# Minibinder design against the phage-derived Gp49-like protein

A tyrosine at the end of a strand marks this site on the phage-derived Gp49-like protein from Bacteroidota. In the starting 86-residue minibinder, a helix, a loop and a short strand all converged on it.

Target sequence: MKREIIAYKGYFKEFFENLDAGTQDKILYVLMLLQTQDRIPLKFMRLIEEGLYELRIEYQSNIYRIFFCFDEGRIVILFNGFQKKTEKHQRKKLIKQRY

Starting binder: ALAYLRSRLKRLQARYAQARSNGDHERARLLRLEILLTKAQIRVAKAAGEEDEENEERFRPKDAKEFTPLEEALGPYIRERGIRFQ

Predicted starting complex, target first:
Amino acid sequence: MKREIIAYKGYFKEFFENLDAGTQDKILYVLMLLQTQDRIPLKFMRLIEEGLYELRIEYQSNIYRIFFCFDEGRIVILFNGFQKKTEKHQRKKLIKQRY
Amino acid sequence: ALAYLRSRLKRLQARYAQARSNGDHERARLLRLEILLTKAQIRVAKAAGEEDEENEERFRPKDAKEFTPLEEALGPYIRERGIRFQ
Repeated sequence: MKREIIAYKGYFKEFFENLDAGTQDKILYVLMLLQTQDRIPLKFMRLIEEGLYELRIEYQSNIYRIFFCFDEGRIVILFNGFQKKTEKHQRKKLIKQRY
Repeated sequence: ALAYLRSRLKRLQARYAQARSNGDHERARLLRLEILLTKAQIRVAKAAGEEDEENEERFRPKDAKEFTPLEEALGPYIRERGIRFQ
């Protein structure tokens, strides 16, 4: 089963085009999984509040947050954020997650 | 930026309730998207920890197509790498 992914307005485009190529590769990989997998693995997405979901991608000491919702059977990317990992987050990275 | 976003959220929620009450389903749908966008922006602003001097410009409404296919939003990156979406 495939899911269409669309971006809401220009937020994602602006965010994505300003990232380095390695980060772009990582984000695209995760988005391709969302698009192609029959079930979205809960380890990659978090329900933030009613209707609002977050992909959290850890890469090179940074946490990239991709916020999305479902609308008319499609995944709609709404907004994005970036934050630097703290020492606490880096130590907890020992927890392995499968996709 | 948090004060701005929270005020915007309240106004959107009021408009959403009105659209639902009026049976205006398309308007309610679009307002729901704006509400969820604003909630996401609040989460980003809080995580930044720089709420008073933050880059408020990144949270202002954009004058862009309401919906863009992922392939189009990634355009230069996809063309550069030769990636095809199926």

All structures and binding outcomes here were predicted by computer, and none was measured. Each round changed binder residues in the best design so far, and changes were carried forward only where stated.

Round 1. The changes were p.Ala47Asp, p.Ala64Tyr, p.Glu66Gly and p.Ile83Val. Ala47 had grazed target Arg65, loop residues Ala64 and Glu66 met target Lys9, and Ile83 touched target Leu28. Computed binding held level. A salt bridge from Asp47 to target Arg65 and a hydrogen bond from Tyr64 to target Glu14 appeared, perhaps offset by lost packing at positions 66 and 83.

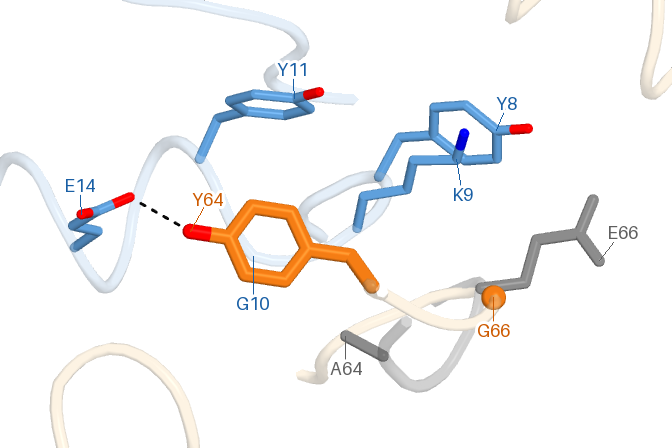
Binder p.Ala64Tyr and p.Glu66Gly, with old side chains gray, new ones orange, and target residues including Lys9 and Glu14 blue. Each close-up shows one of several predicted models, with close polar atoms joined by dashes; the discussion ignores those that don't recur across predictions.

Round 2. Next came p.Leu30Phe, p.Lys39Gln, p.Lys62His and p.Leu74Ile. Leu30 had skimmed target Tyr8, the lysines paired with target Glu49 and Glu14, and Leu74 rested against target Phe12 and Phe16. The design ranked about the same. Both salt bridges disappeared, though a hydrogen bond from His62 to target Glu14 may have compensated.

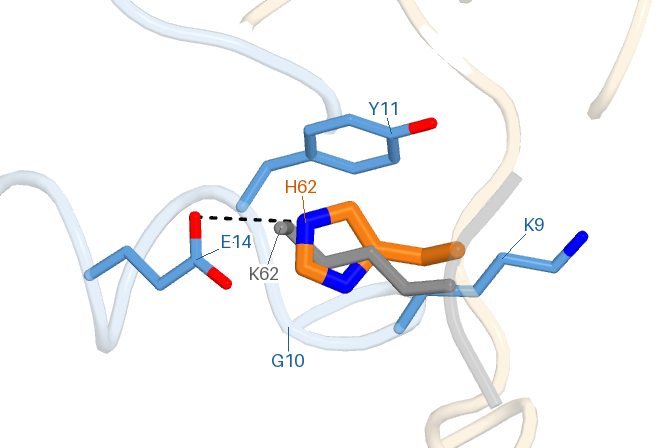
Binder p.Lys62His beside target Lys9, Gly10, Tyr11 and Glu14.

Round 3. Helix 2 received p.Leu33Ile and p.Gln41Met. Leu33 had contacted target Tyr8 and Asp71, and Gln41 target Phe79. Predicted affinity rose, and both changes were kept. Ile33 retained the same partners, while Met41 reached target Tyr11 as well as Phe79. Flexible, nonpolar methionine plausibly suited these rings, although neither change was tested alone.

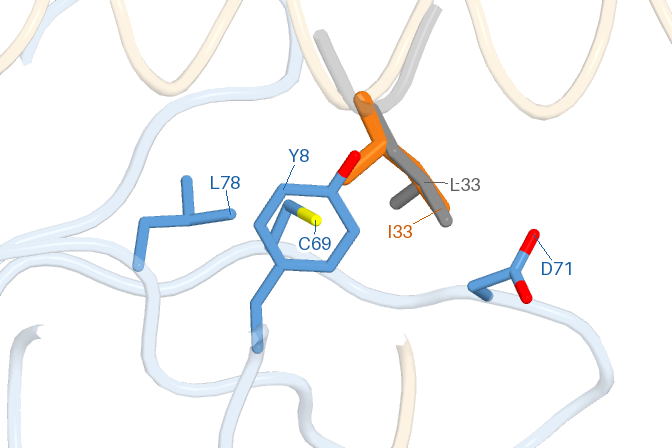
Binder p.Leu33Ile among target Tyr8, Cys69, Asp71 and Leu78.

Round 4. This round combined p.Arg32Pro, p.Met41Arg, p.Glu66Lys and p.Ile78Met. Arg32 and Glu66 had hydrogen-bonded to the target backbone at Phe70 and Lys9, Met41 lay against target Tyr11 and Phe79, and Ile78 grazed target Leu28. The calculation disfavored the set. Pro32 lost its contact, and Arg41 traded packing for a hydrogen bond at target Tyr11. Proline within a helix and charge in an aromatic patch were both possible causes.

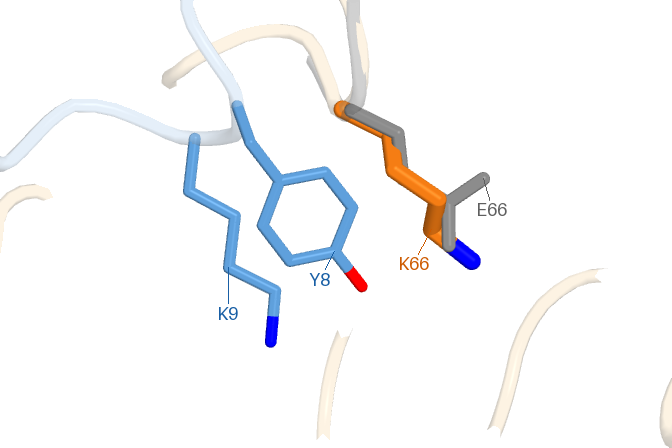
Binder p.Glu66Lys beside target Tyr8 and Lys9.

Round 5. The changes p.Leu36Ser and p.Leu37Phe altered the middle of helix 2. Leu36 had nestled against target Gly51, Leu52 and Cys69, and Leu37 against target Tyr8, Tyr11, Leu78 and Phe79. Computed binding went down. Ser36 hydrogen-bonded to the target Gly51 backbone but left Leu52. Phe37 kept its partners, while binder Glu34 lost target Tyr8. Lost nonpolar contact or crowding could have been responsible.

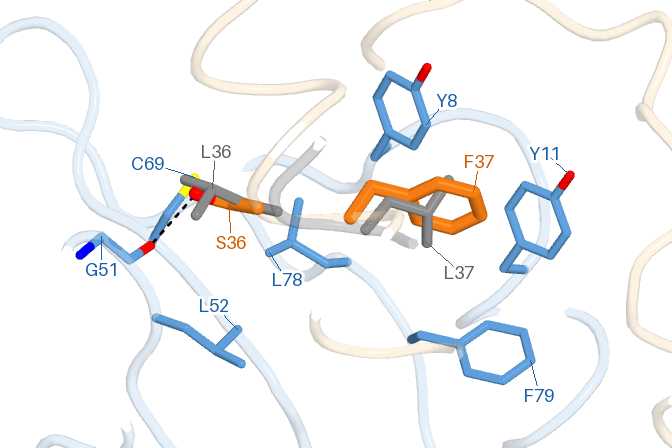
Binder p.Leu36Ser and p.Leu37Phe with target residues including Tyr8, Leu52 and Phe79.

Round 6. The binder took p.Arg32Leu, p.Val44Phe, p.Ala47Leu and p.Leu70Asp. Arg32 had bonded to target Phe70, and Ala47 skimmed target Arg65 and Gln83. Val44 had covered target Phe67, Phe79 and Gly81, and Leu70 target Ile5, Phe12 and Leu31. Predicted affinity fell sharply. The binder docked differently, with Phe44 and Leu47 on target Phe82 and Asp70 disengaged. Bulk at 44 and charge facing a hydrophobic patch were likely liabilities.

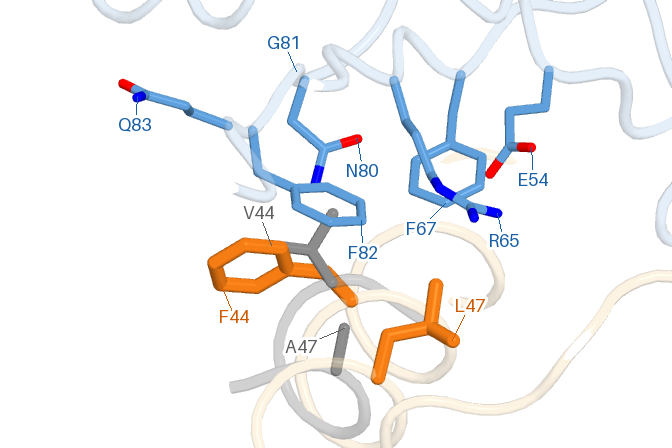
Binder p.Val44Phe and p.Ala47Leu with target residues including Phe67, Gly81 and Phe82.

Round 7. With p.Glu71Ser and p.Ile83Phe, the affected contacts were a hydrogen bond to target Gln35 and packing against target Leu28, respectively. The ranking hardly moved. Ser71 lost the bond and Phe83 stayed on target Leu28, suggesting that both positions were permissive.

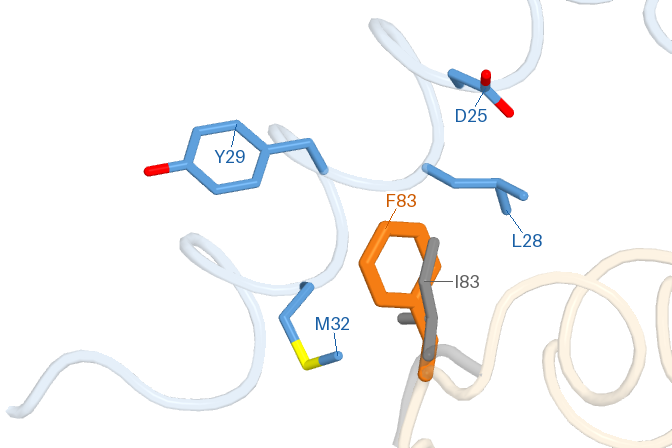
Binder p.Ile83Phe near target Asp25, Leu28, Tyr29 and Met32.

Round 8. The changes were p.Glu66Pro, p.Thr68Ile, p.Ile83Leu and p.Gln86Asn. Glu66 and Thr68 had paired backbone to backbone with target Lys9 and Ala7, Ile83 touched target Leu28, and Gln86 met target Met1 and Gln35. The calculation favored this set, which became the best design so far. Both pairings survived, while Pro66 added packing against target Tyr8 and Ile68 against target Lys9. Proline may have stiffened the loop, and isoleucine suits strands, but their contributions were not separated.

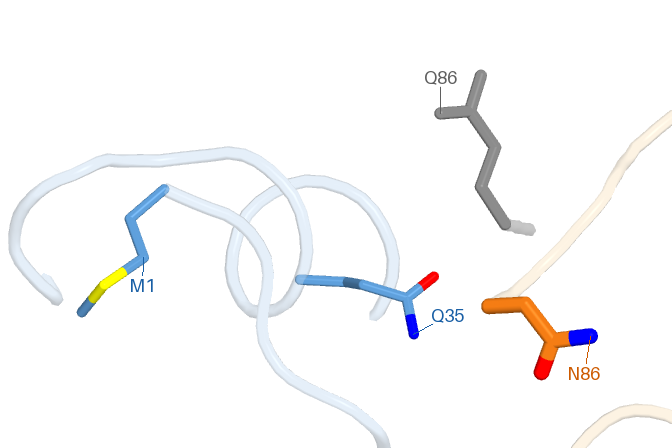
Binder p.Gln86Asn with target Met1 and Gln35.

Round 9. A loop received p.Arg60Lys and p.Lys65Arg. The Arg60 backbone had bonded to target Tyr11, while Lys65 only brushed target Lys9. Predicted affinity was essentially unchanged. Binder Phe59 took over the bond to target Tyr11, so the loop apparently adjusted to these charge-preserving swaps.

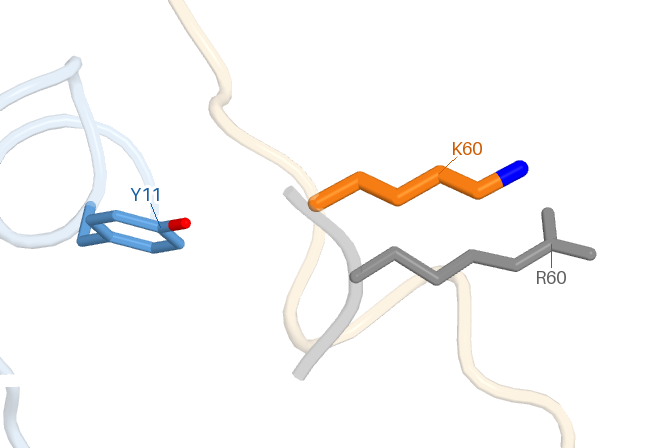
Binder p.Arg60Lys beside target Tyr11.

Round 10. This round joined p.Leu12Ala, p.His25Tyr, p.Leu37Ala and p.Phe67Leu. Leu12 and His25 had lacked lasting target contacts, Leu37 occupied the target's aromatic patch, and binder Phe67 lay on target Ile6, Tyr8 and Val76. Computed binding stayed about level. Ala37 kept only target Tyr8 and Leu78, and Leu67 only target Ile6. The contacts did not explain this tolerance.

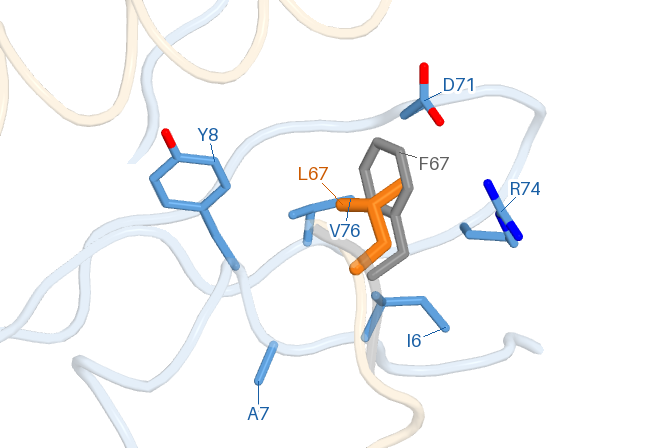
Binder p.Phe67Leu with target residues including Ile6, Tyr8 and Val76.

Round 11. Next were p.Arg29Trp, p.Leu36Tyr, p.Lys65Glu and p.Leu74Gln. Arg29 had formed salt bridges with target Asp71 and Glu72, Leu36 sat by target Leu52, Lys65 brushed target Lys9, and Leu74 covered target Phe12, Lys13 and Phe16. The design ranked far worse. Its placement shifted, and although Tyr36 kept its neighbors, Trp29 and Gln74 lost theirs. Losing charge pairing and hydrophobic cover probably contributed.

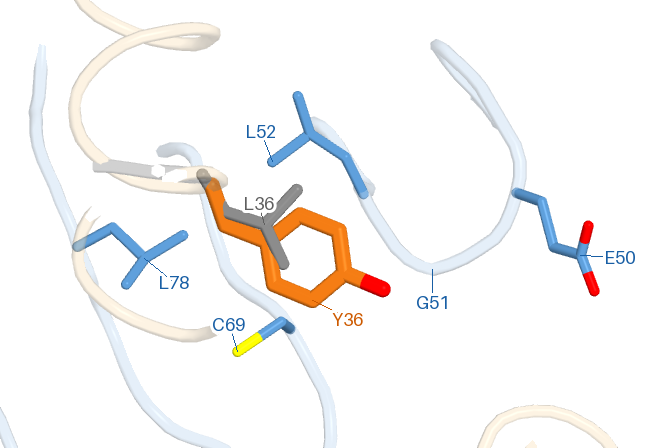
Binder p.Leu36Tyr with target residues including Gly51, Leu52 and Cys69.

Round 12. The set comprised p.Leu36Asp, p.Ala40Leu, p.Lys62Trp and p.Pro66Phe. The old residues' target partners had included Leu52, Phe67, Glu14 and Tyr8, respectively. Computed binding went down steeply. Asp36 disengaged, Leu40 moved to target Phe79, and salt bridges from binder positions 29 and 62 vanished. A carboxylate was probably ill suited to the nonpolar patch facing position 36.

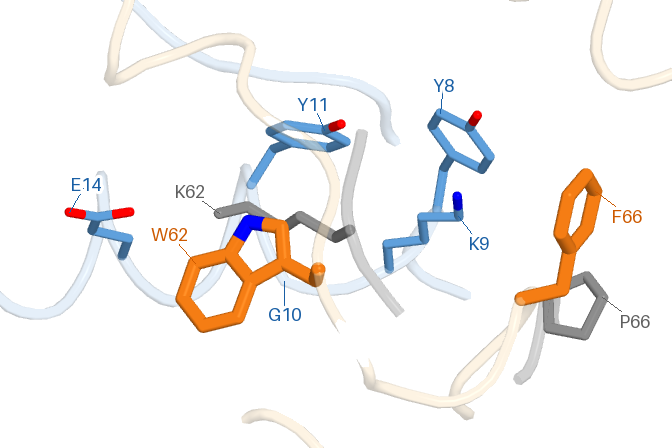
Binder p.Lys62Trp and p.Pro66Phe with target residues including Tyr8, Tyr11 and Glu14.

Round 13. The binder received p.Arg29Ala, p.Leu37Pro, p.Arg58Leu and p.Leu74Val. Arg29 had paired with target Asp71 and Glu72, Arg58 bonded to the target Asn80 backbone, and both leucines met target aromatics. The calculation strongly disfavored the result. The arginines' bonds disappeared, and Val74 lost target Lys13. Pro37 kept the same partners as the tolerated alanine, so any cost there more likely came from helix distortion.

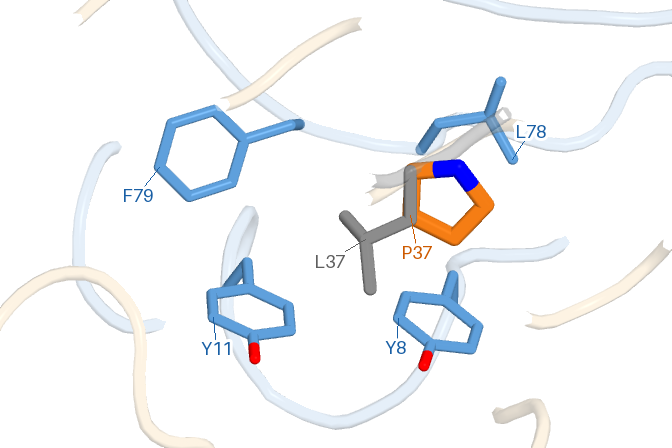
Binder p.Leu37Pro among target Tyr8, Tyr11, Leu78 and Phe79.

Round 14. The pair p.Leu36Val and p.Arg58Trp followed. Leu36 had touched target Gly51, Leu52 and Cys69, and Arg58 target Phe79 and Asn80. Predicted affinity fell. Val36 contacted only target Leu78, while Trp58 stayed on target Phe79 without bonding to Asn80. Valine's shorter reach or the missing hydrogen bond may have mattered.

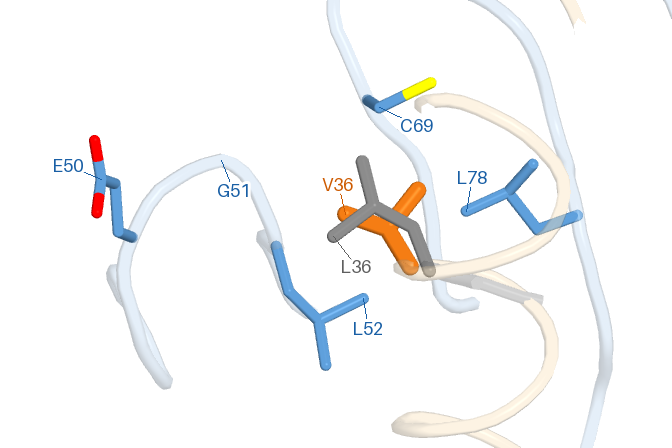
Binder p.Leu36Val with target residues including Leu52, Cys69 and Leu78.

Round 15. This round introduced p.Val44Ala, p.Arg60Ala, p.Phe67Met and p.Arg81His. Val44 had covered target Phe67, Phe79 and Gly81, and the Arg60 backbone bonded to target Tyr11. Binder Phe67 had touched target Ile6, Tyr8 and Val76, and Arg81 target Gln24, Asp25 and Leu28. The variant ranked worse. Ala60 kept its bond, but Ala44 retained only target Phe79, Met67 lost target Val76, and His81 gave up the salt bridge to target Asp25. These losses plausibly added up.

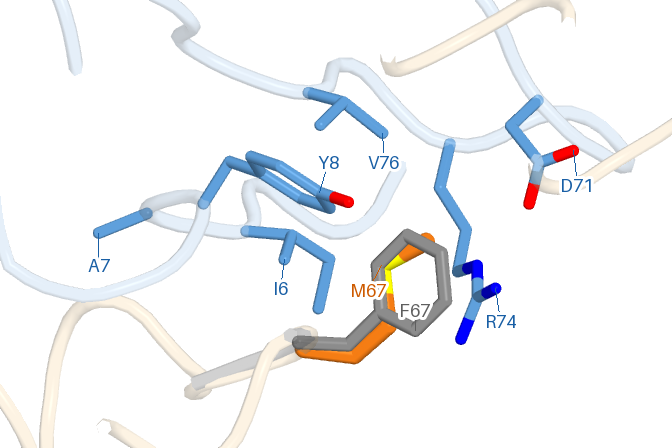
Binder p.Phe67Met with target residues including Ile6, Tyr8 and Val76.

Round 16. The changes were p.Arg29Leu, p.Leu74Val, p.Arg81Ile and p.Phe85Ile. Both arginines had paired with target carboxylates, Leu74 covered target Phe12, Lys13 and Phe16, and Phe85 lay across target Leu28, Leu31, Met32 and Gln35. A large fall in predicted affinity followed. Those salt bridges were gone, Val74 kept only target Phe16, and Ile85 merely skimmed target Gln35. Weakening separate anchors together was the likely cause.

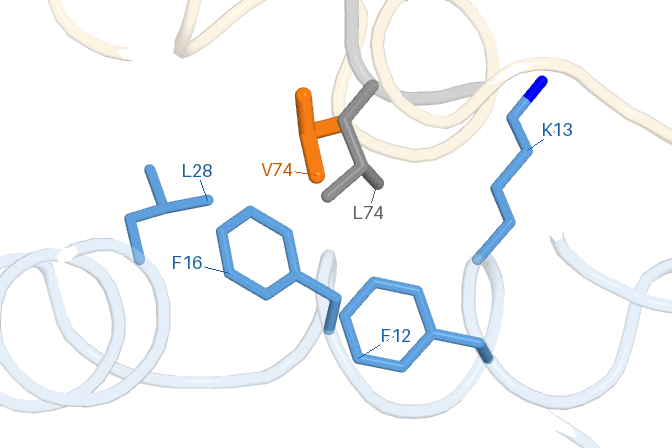
Binder p.Leu74Val near target Phe12, Lys13, Phe16 and Leu28.

Round 17. Here p.Val44Gly accompanied p.Leu83Ile. Val44 had rested on target Phe67, Phe79 and Gly81, and Leu83 on target Leu28. Computed binding went down. Gly44 scarcely reached target Phe67, whereas Ile83 added target Met32. Glycine, which removes packing and destabilizes helices, seemed the likelier cause.

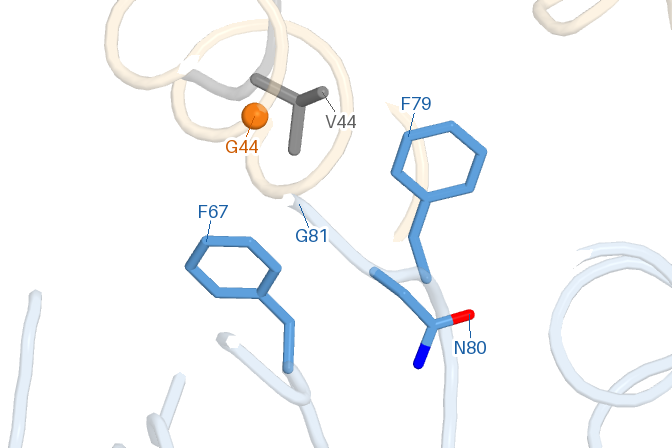
Binder p.Val44Gly near target Phe67, Phe79, Asn80 and Gly81.

The best design overall came from round 8 and exceeded the start in predicted affinity. It carried p.Leu33Ile, p.Gln41Met, p.Glu66Pro, p.Thr68Ile, p.Ile83Leu and p.Gln86Asn.

Final binder: ALAYLRSRLKRLQARYAQARSNGDHERARLLRIEILLTKAMIRVAKAAGEEDEENEERFRPKDAKPFIPLEEALGPYIRERGLRFN

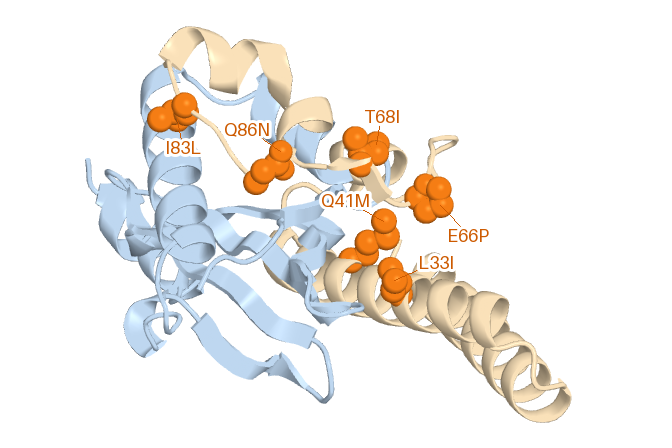
The final complex, with the target pale blue, the binder pale orange, and side chains differing from the start as orange spheres.

Because changes always came in groups, the preferences at single positions were inferred. The predictions favored a nonpolar face on binder helix 2: Ile33 by target Tyr8, Leu36 against target Leu52 and Cys69, Met41 against target Tyr11 and Phe79, and Val44 over target Phe67. They also favored Pro66 and Ile68 pairing with the target backbone, followed by hydrophobic Leu70, Leu74 and Phe85 against the target's helices. Around this core, they favored binder arginines at 29 and 81 facing target carboxylates, and at 58 facing the target Asn80 backbone.

Binder positions 39, 62, 71 and 83 tolerated substitution, and 37 accepted alanine. The calculation disfavored sets that put proline or glycine into helix 2, placed charged or polar side chains on hydrophobic patches, resized residue 36 or 44, or removed those arginines.